# Mutating a minibinder against a DUF2116 family Zn-ribbon protein

The target is a DUF2116 family Zn-ribbon domain-containing protein from an unclassified Sediminibacterium.

Target sequence: MQENLKQCLHCTKKITGRTDKKFCSNHCRSSYHNILYGDRSNYMRRVNGLLMRNRKILSDLFELNRSGATIPLSELYLKGFSTSHFTHQQKKSGSLLLTYCYDYGYHFIGKDTVKIVQQFNSE

Starting binder sequence: EELARLAFLSPEEYQREQERFVRDNRAELKRALREFLGEEPTEQDLRLAFAMAVNAEALGVESFDDPDDLRREFVRLARSARRAAQ

In silico complex, binder last:
Amino acid sequence: MQENLKQCLHCTKKITGRTDKKFCSNHCRSSYHNILYGDRSNYMRRVNGLLMRNRKILSDLFELNRSGATIPLSELYLKGFSTSHFTHQQKKSGSLLLTYCYDYGYHFIGKDTVKIVQQFNSE
Amino acid sequence: EELARLAFLSPEEYQREQERFVRDNRAELKRALREFLGEEPTEQDLRLAFAMAVNAEALGVESFDDPDDLRREFVRLARSARRAAQ
């Protein structure tokens, strides 16, 4: 017999009944919604955590490469850098695009290397 | 999920997690990546593949597209990393 094998979105217990039923009880529905709204706060903390980690990676590399040496993009990835998370970007003349995580940023030198910059180091 | 947990790791903890994943899955990773690279993958290649996959999954980084773009980017960066190590 084909049965409706939906699972509660919160506790994973088997649910029977209407095809639009998503929770086995009002308690589980309320708990799921509390997690979802708290999950939005957790989402913002997660995004900021990634931004802060990005900033730490950039600042550490900036200090190690004070001579302005270029850094392989692969080194950023290997340290856990997320290129999808930044606070802002600045387009400079030509094709130069600076990407910042708070007060540290980078721009590409070719496709696989970057140069790290500090925002208040504008000239 | 996996991305949420990884987002709370320090860079050092992330690197340890990356190394553990590679160690536990080395044979499968080498098999998969050998075709893309055209040569035997190094340990760094394996770690880079993990890092880029996590980055691609993080909050829809490549909310697109052509999965071949990720493959080409990986190969490009892996070769660049080898040059930098020499």
């Amino acid at each position: 017999m084909q049965e409706n094998l939906k699972q509660c979105l919160h506790c994973t217990k088997k649910i029977t009944g209407r095809t639009d039923k998503k929770f086995c009880s009002n308690h589980c529905r309320s708990s799921y919604h509390n997690i979802l709204y708290g999950d939005r706060s957790n989402y913002m903390r997660r995004v900021n955590g990634l931004l802060m980690r990005n900033r730490k990676i950039l600042s550490d590399l900036f200090e190690l490469n004070r001579s302005g040496a270029t850094i392989p993009l692969s080194e950023l990835y290997l340290k856990g850098f997320s290129t999808s998370h930044f606070t802002h970007q600045q387009k400079k003349s030509g094709s130069l695009l600076l990407t910042y995580c708070y007060d540290y940023g980078y721009h590409f030198i070719g496709k696989d290397t970057v140069k790290i910059v500090q925002q208040f180091n504008s000239e | 999920e996996e991305l949420a947990r990884l987002a709370f790791l320090s860079p050092e903890e992330y690197q340890r997690e990356q190394e553990r994943f590679v160690r536990d899955n080395r044979a499968e990773l080498k098999r998969a990546l050998r075709e893309f690279l055209g040569e035997e993958p190094t340990e760094q290649d394996l770690r880079l593949a993990f890092a880029m996959a996590v980055n691609a999954e993080a909050l829809g980084v490549e909310s697109f597209d052509d999965p071949d773009d990720l493959r080409r980017e990986f190969v490009r960066l892996a070769r660049s990393a080898r040059r930098a190590a020499q």

All structures and effects on binding described here are computed rather than measured, and reflect how a predictive model judges the interface.

1. The first candidate is L9->V/Q18->N. In the starting binder, loop residue L9 makes a backbone hydrogen bond to target R53, while Q18 in helix 2 hydrogen bonds to the backbone of target L78. The bottom line on this pair is poorer predicted binding, and the starting design is kept. The model cannot place the candidate on the target with confidence. A β-branched valine may distort the loop, and asparagine may fall short of the target backbone, but the two effects cannot be separated.

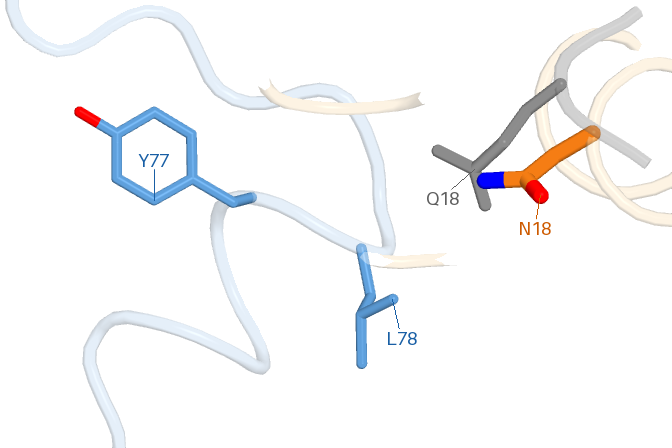
Binder mutation Q18->N beside target Y77 and L78, with the old side chain in gray, the new one in orange and target residues in blue. These views use one predicted model apiece and draw its polar contacts as dashes; the text follows the consensus of the predictions, so the two can differ.

2. L6->R/F8->I alters binder helix 1, where L6 makes a backbone hydrogen bond to target R53 and F8 rests against target R46. By the model's reckoning, this candidate is a weaker binder than the starting design. No reliable binding arrangement emerges. An added positive charge may be unwelcome near the target's arginines, or isoleucine may be a poor substitute for a flat ring against target R46.

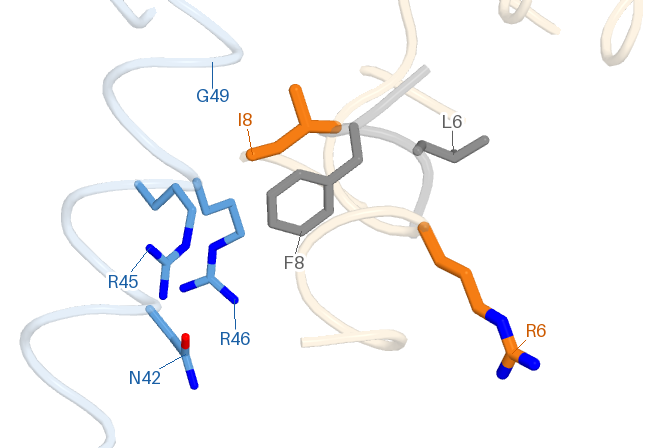
Binder mutations L6->R/F8->I, with target N42, R45, R46 and G49.

3. L9->R/L77->E replaces two binder leucines with charged residues. L9 has its backbone bond to target R53, and L77 in helix 4 sits against target L73, Y77 and D112. The pair is classed as affinity-reducing in the prediction. Its position on the target is uncertain, and either mutation could be responsible: arginine brings a like charge toward target R53, while glutamate would have to shed water to enter a largely nonpolar patch.

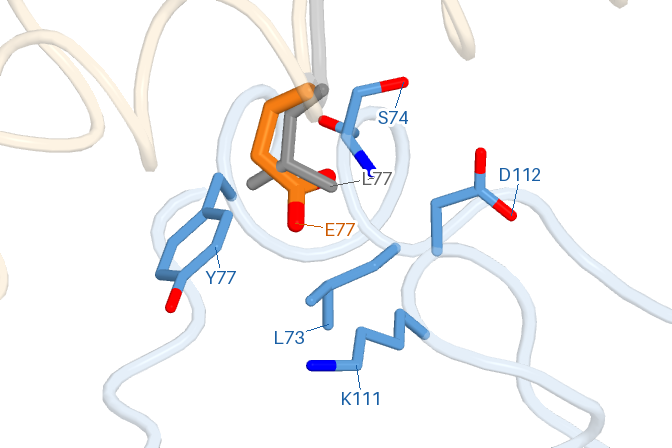
Binder mutation L77->E laid onto the earlier design's pose, near target L73, S74, Y77, K111 and D112.

4. F8->E/L9->Y changes neighboring binder residues, the first touching target R46 and the second bonded through its backbone to target R53. For binding to the target, the combination is predicted to be harmful. Glutamate could in principle pair with target R46, but the model gives no dependable complex in which to see such a salt bridge. Losing the ring at binder position 8 and adding bulk to the loop are both possible causes.

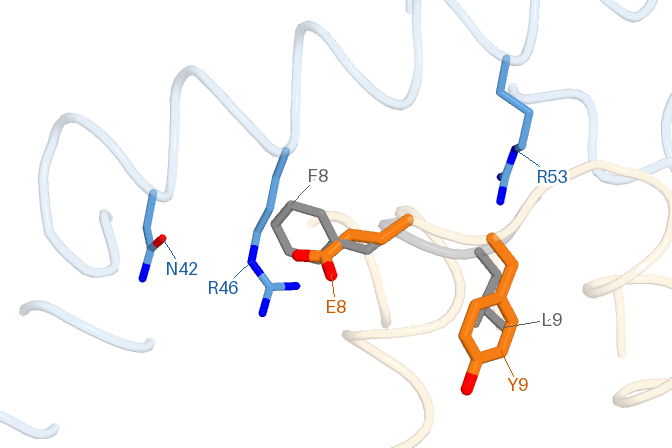
Binder mutations F8->E/L9->Y, with target N42, R46 and R53.

5. R76->Y/S80->N lies in binder helix 4. R76 touches target K111 and D112 and hydrogen bonds to the K111 backbone, while binder S80 touches and hydrogen bonds to target D112. The computed result is poorer binding. The candidate has no well-defined placement. Removing a positive charge beside target D112 may be costly, and asparagine may not reproduce serine's hydrogen bond geometry.

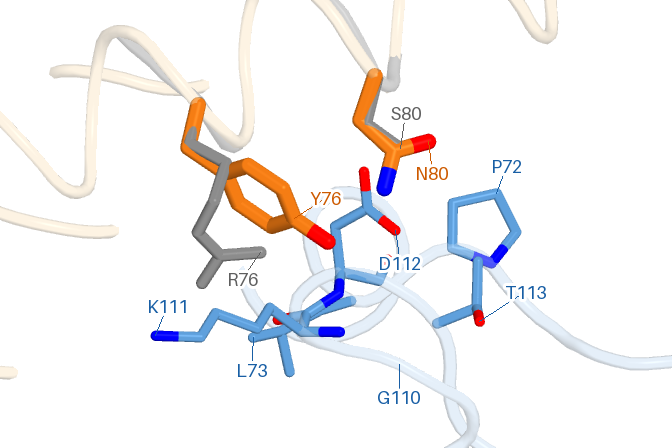
Binder mutations R76->Y/S80->N overlaid on the earlier design's pose, with target residues including P72, L73, K111 and D112.

6. L9->E changes only the binder loop residue whose backbone bonds to target R53. The model rates this candidate a weaker binder than the starting design, which remains the best design so far. Despite the opposite charges of glutamate and arginine, no convincing complex forms. Because the original bond uses the backbone, the contacts do not explain the loss directly. Leucine may help hold the loop in the shape that the bond requires.

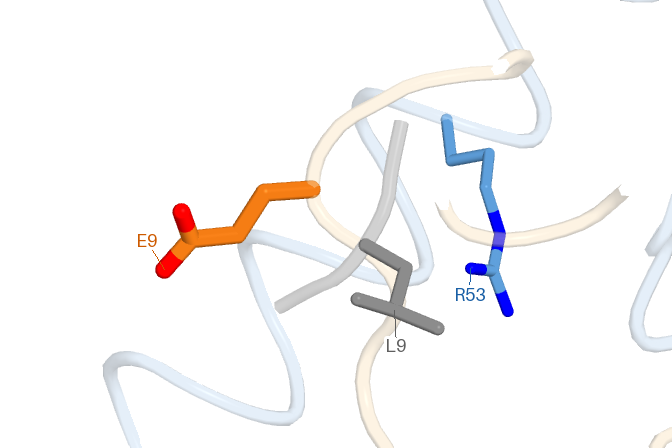
Binder mutation L9->E laid onto the earlier design's pose, beside target R53.

7. E12->S/Y14->F alters binder helix 2, where E12 only grazes target K56 and Y14 lies against target R53, K79 and G80. The prediction classes the pair as roughly affinity-neutral, so the starting design stays. Binder S12 makes no consistent target contact, and F14 keeps the tyrosine's partners. Elsewhere, binder S80 loses its hydrogen bond to target D112. The preserved packing suggests that the ring at position 14 matters more than its hydroxyl.

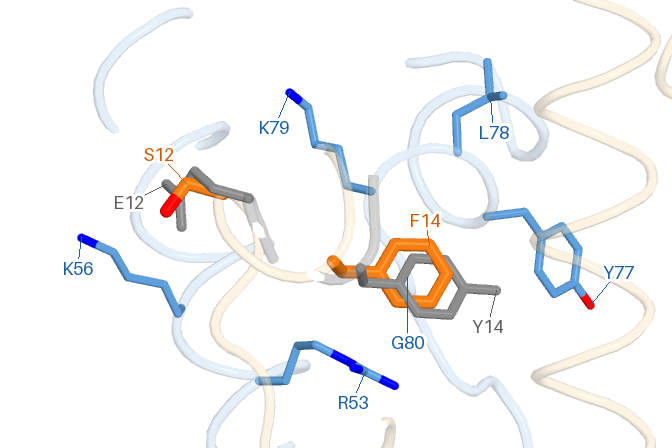
Binder mutations E12->S/Y14->F, with target R53, K56 and Y77 through G80.

8. Y14->F/N55->E combines the same ring change with a mutation in binder helix 3. Y14 contacts target R53, K79 and G80. Binder N55 touches target Y77 and hydrogen bonds to target S82 and T83, including the T83 backbone. For binding to the target, the pair is predicted to be beneficial, and both mutations are carried forward. Binder E55 packs against target Y77 and S82 and hydrogen bonds to S82, S84 and the T83 backbone, while binder F14 retains target K79 and G80. The gain comes even though binder E12 nears the like-charged target D60 and binder S80 loses its bond to target D112. A carboxylate plausibly suits this hydroxyl-rich target loop, although N55->E is not tested alone.

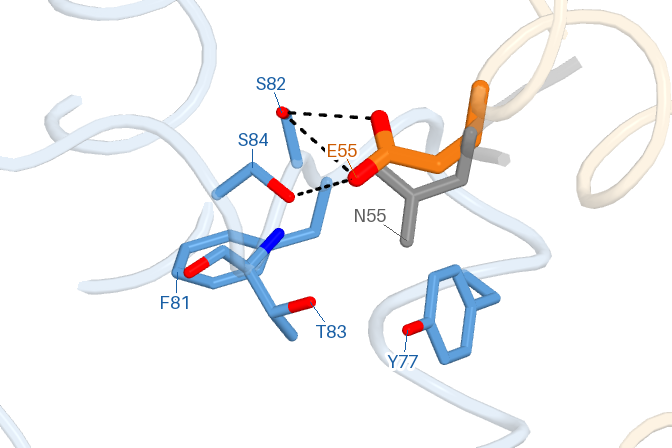
Binder mutation N55->E, with target Y77 and F81 through S84.

9. L9->N/L59->T makes two binder leucines polar. L9 supplies a backbone bond to target R53, and L59 in helix 3 touches target H85. The bottom line is poorer predicted binding than the best design so far. Binder N9 keeps the backbone bond, and T59 contacts target S84. However, binder Q18 and E55 lose their bonds to the backbones of target L78 and T83, respectively, and binder M52 leaves target Y77. These scattered losses suggest a less snug fit, which either mutation could cause.

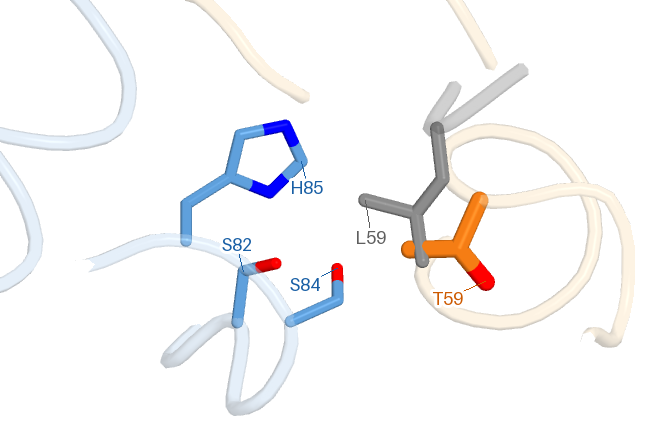
Binder mutation L59->T, with target S82, S84 and H85.

10. E55->F/L59->I changes two residues of binder helix 3. E55 touches target Y77 and hydrogen bonds along target S82 to S84, while binder L59 meets target H85. By the model's reckoning, this candidate is a far weaker binder than the best design so far. It cannot be docked with confidence. Phenylalanine cannot replace the carboxylate's hydrogen bonds, which offers a likely explanation, though the isoleucine may contribute too.

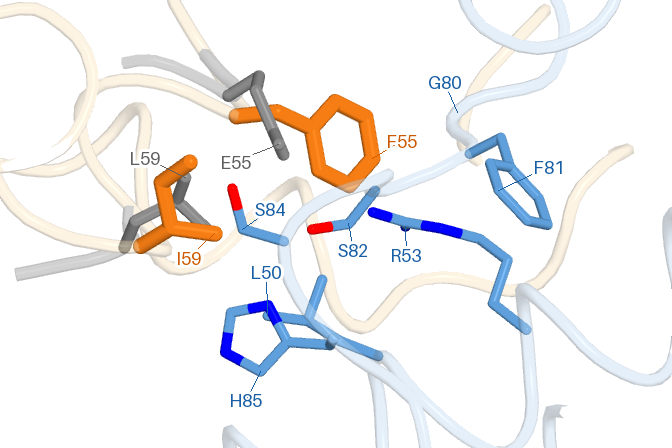
Binder mutations E55->F/L59->I overlaid on the earlier design's pose, with target residues including F81, S82, S84 and H85.

11. A81->V enlarges a residue in binder helix 4 that only brushes target S74. The mutation is classed as affinity-reducing in the prediction. Valine remains in marginal contact with target S74, and binder S80 regains its hydrogen bond to target D112. These contacts do not explain the decline.

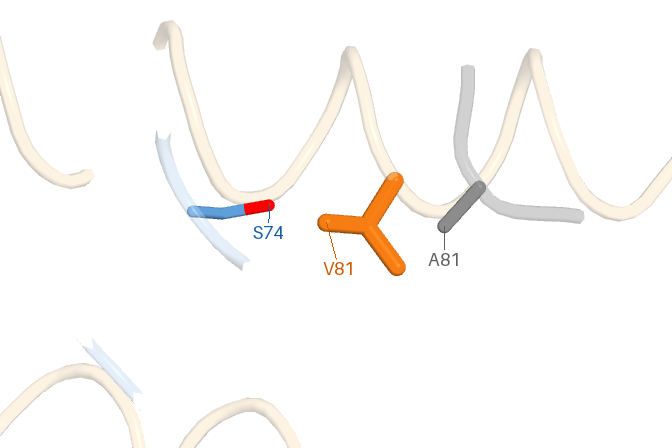
Binder mutation A81->V beside target S74.

12. L48->H replaces a leucine in binder helix 3 that rests against target S74 and L78. For binding to the target, the mutation is predicted to be very harmful. The model finds no trustworthy placement for the candidate. Histidine's polar, flat ring is probably a poor match for the aliphatic side chain of target L78.

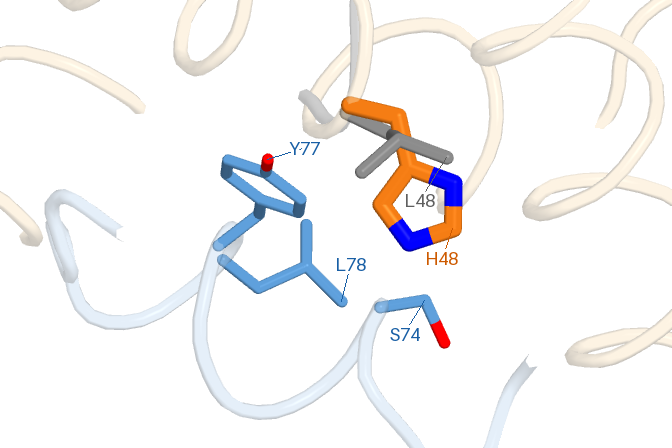
Binder mutation L48->H laid onto the earlier design's pose, with target S74, Y77 and L78.

13. E55->K reverses the charge of the binder residue that touches target Y77 and bonds to target S82, S84 and the T83 backbone. The computed result is poorer binding, with the bound geometry left uncertain. Lysine's side chain donates hydrogen bonds but cannot accept them. The target loop therefore appears to prefer an acceptor, which asparagine and glutamate provide and lysine and phenylalanine do not.

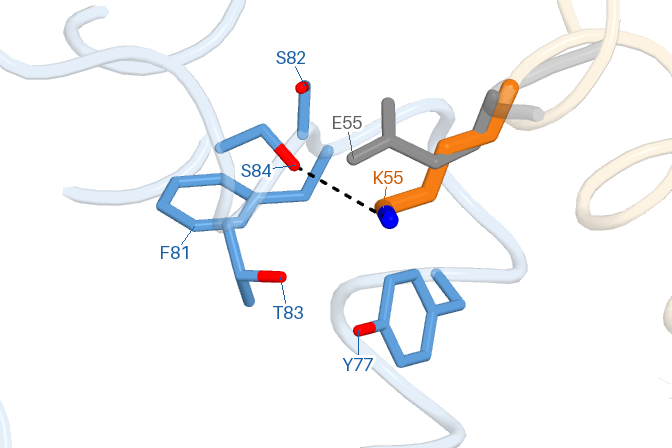
Binder mutation E55->K, with target Y77 and F81 through S84.

14. L77->F puts an aromatic ring where the binder's leucine meets target L73, Y77 and D112. The model rates this candidate a weaker binder than the best design so far. Its contacts cannot be assigned reliably. Nonpolar character alone seems insufficient here, perhaps because a larger, rigid ring does not fit the space that leucine fills.

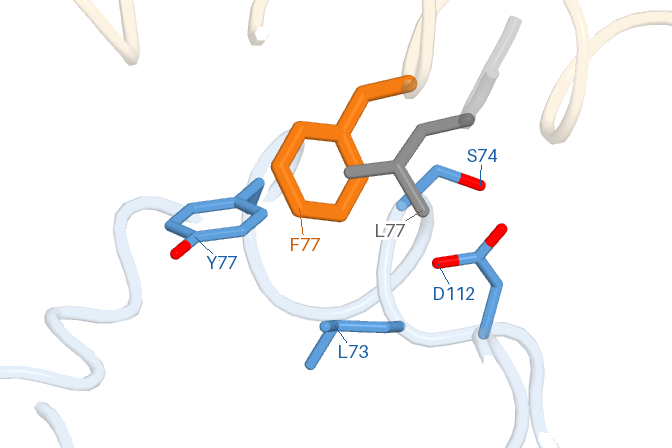
Binder mutation L77->F, with target L73, S74, Y77 and D112.

15. Q18->S shortens the residue in binder helix 2 that hydrogen bonds to the backbone of target L78. The prediction classes it as affinity-enhancing, and it joins Y14->F/N55->E in the best design so far. The serine has no persistent target contact. In binder helix 4, R83 gains a salt bridge to target D112, while R76 loses both its own bridge to that residue and its close approach to the like-charged target K111. The glutamine's bond is apparently dispensable, and a smaller residue may let the binder settle more favorably, though the link is indirect.

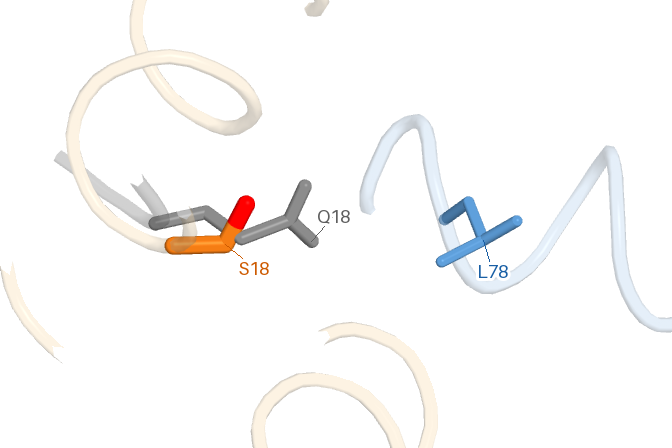
Binder mutation Q18->S beside target L78.

16. A7->L enlarges an alanine in binder helix 1 that nestles against target R46 and L50. For binding to the target, the mutation is predicted to be strongly harmful. Despite its size, leucine makes only glancing contact with target R46, L50 and R53. Alanine probably permits a close approach of the helix that the longer side chain prevents.

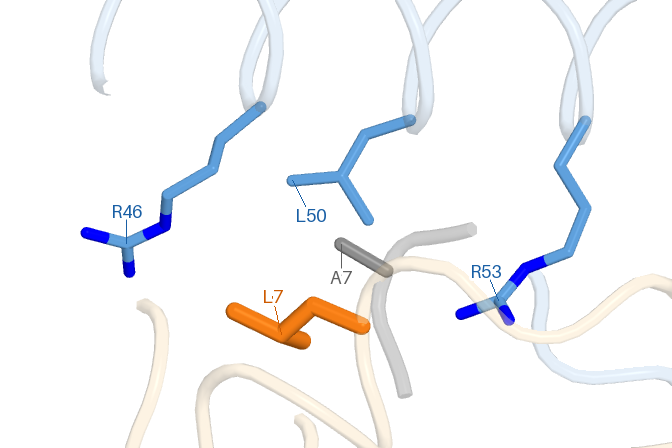
Binder mutation A7->L, with target R46, L50 and R53.

17. L48->D places a short, acidic side chain where the binder's leucine contacts target S74 and L78. The bottom line is much poorer predicted binding. As with histidine at this position, no credible complex results. Both outcomes suggest a need for nonpolar packing, and aspartate is also costly to bury and unfavorable within a helix.

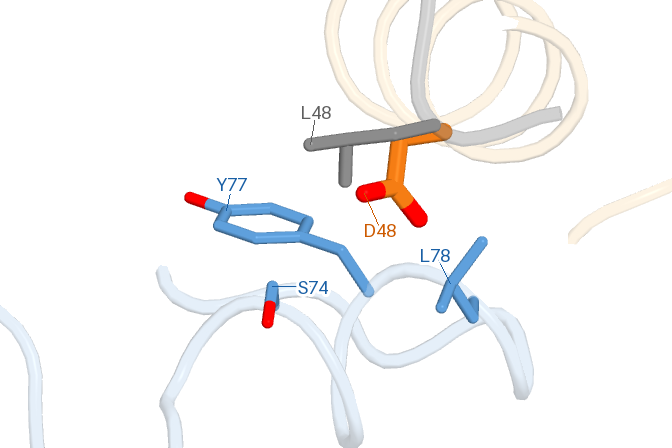
Binder mutation L48->D overlaid on the earlier design's pose, with target S74, Y77 and L78.

18. L6->D introduces an acid into binder helix 1, at a residue that makes a backbone hydrogen bond to target R53. By the model's reckoning, this candidate binds about as well as the best design so far, and it is not carried forward. The bond survives, the binder shifts on the target, and binder F14 gains contact with target L78. A backbone interaction can plausibly tolerate a new side chain as long as the local fold holds.

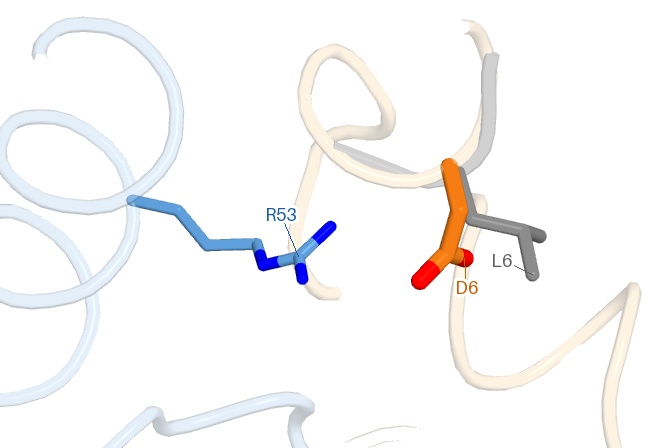
Binder mutation L6->D beside target R53, with the old binder laid onto the new pose.

19. L59->G removes a side chain from binder helix 3 that, in the best design so far, lies against target S84. The mutation is classed as affinity-enhancing in the prediction and is kept. Glycine makes little contact with target S84, and binder Q15 now packs against target K79. Removing bulk may give the target loop room to settle around binder E55. This would fit the earlier candidates with threonine or isoleucine here, which retain a branched side chain, although each also carries another mutation.

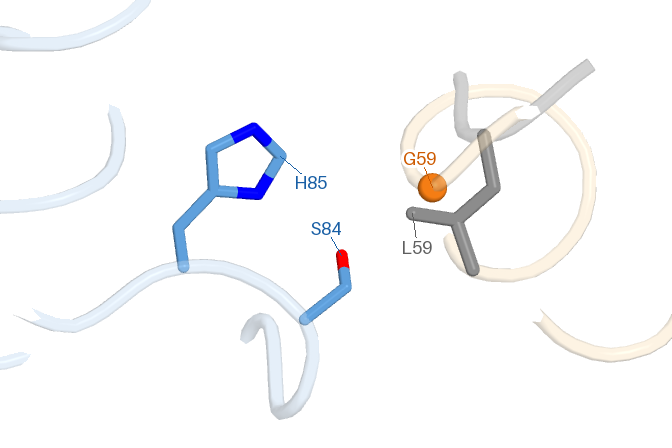
Binder mutation L59->G, with target S84 and H85.

The best design overall carries Y14->F/Q18->S/N55->E/L59->G. It is predicted to bind far better than the starting design, and its interface is modelled with confidence.

Final binder sequence: EELARLAFLSPEEFQRESERFVRDNRAELKRALREFLGEEPTEQDLRLAFAMAVEAEAGGVESFDDPDDLRREFVRLARSARRAAQ

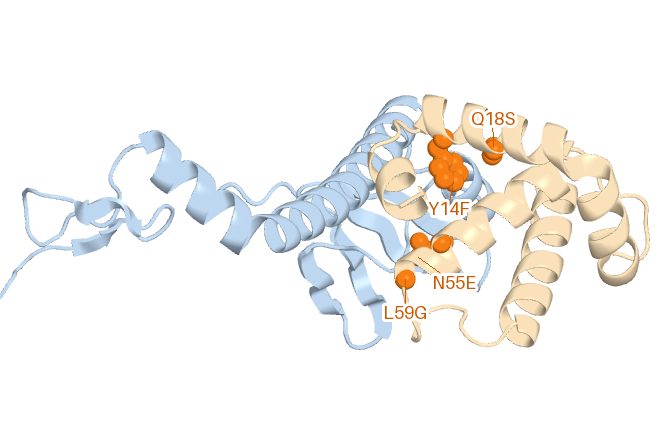
The whole final complex, with the target in pale blue, the binder in pale orange and side chains that differ from the start as orange spheres.

Against this target, the predictions favor a nonpolar center with polar contacts around it. Binder L48, A51, M52 and L77 cover the target helix bearing L73, S74, Y77 and L78, and leucine is the preferred residue among those tried at binder positions 48 and 77. Beside this patch, the target loop from S82 to S84 favors a hydrogen bond acceptor at binder position 55, with glutamate present in the best design. Small residues are favored at binder positions 18 and 59, even at the cost of a direct contact.

On one flank, the favored design keeps a small A7 against target R46 and L50, backbone bonds from binder L6 and L9 to target R53, and an aromatic ring at binder position 14 against target K79 and G80. On the other, binder R76, S80 and R83 offer positive charge and a hydroxyl to target D112.

The predictions argue against polar or charged residues at binder position 48, added bulk at 7, 77 or 81, and lysine at 55. They also favor leaving binder L9 alone, since every candidate that replaces it fares worse, although only glutamate is tested there by itself.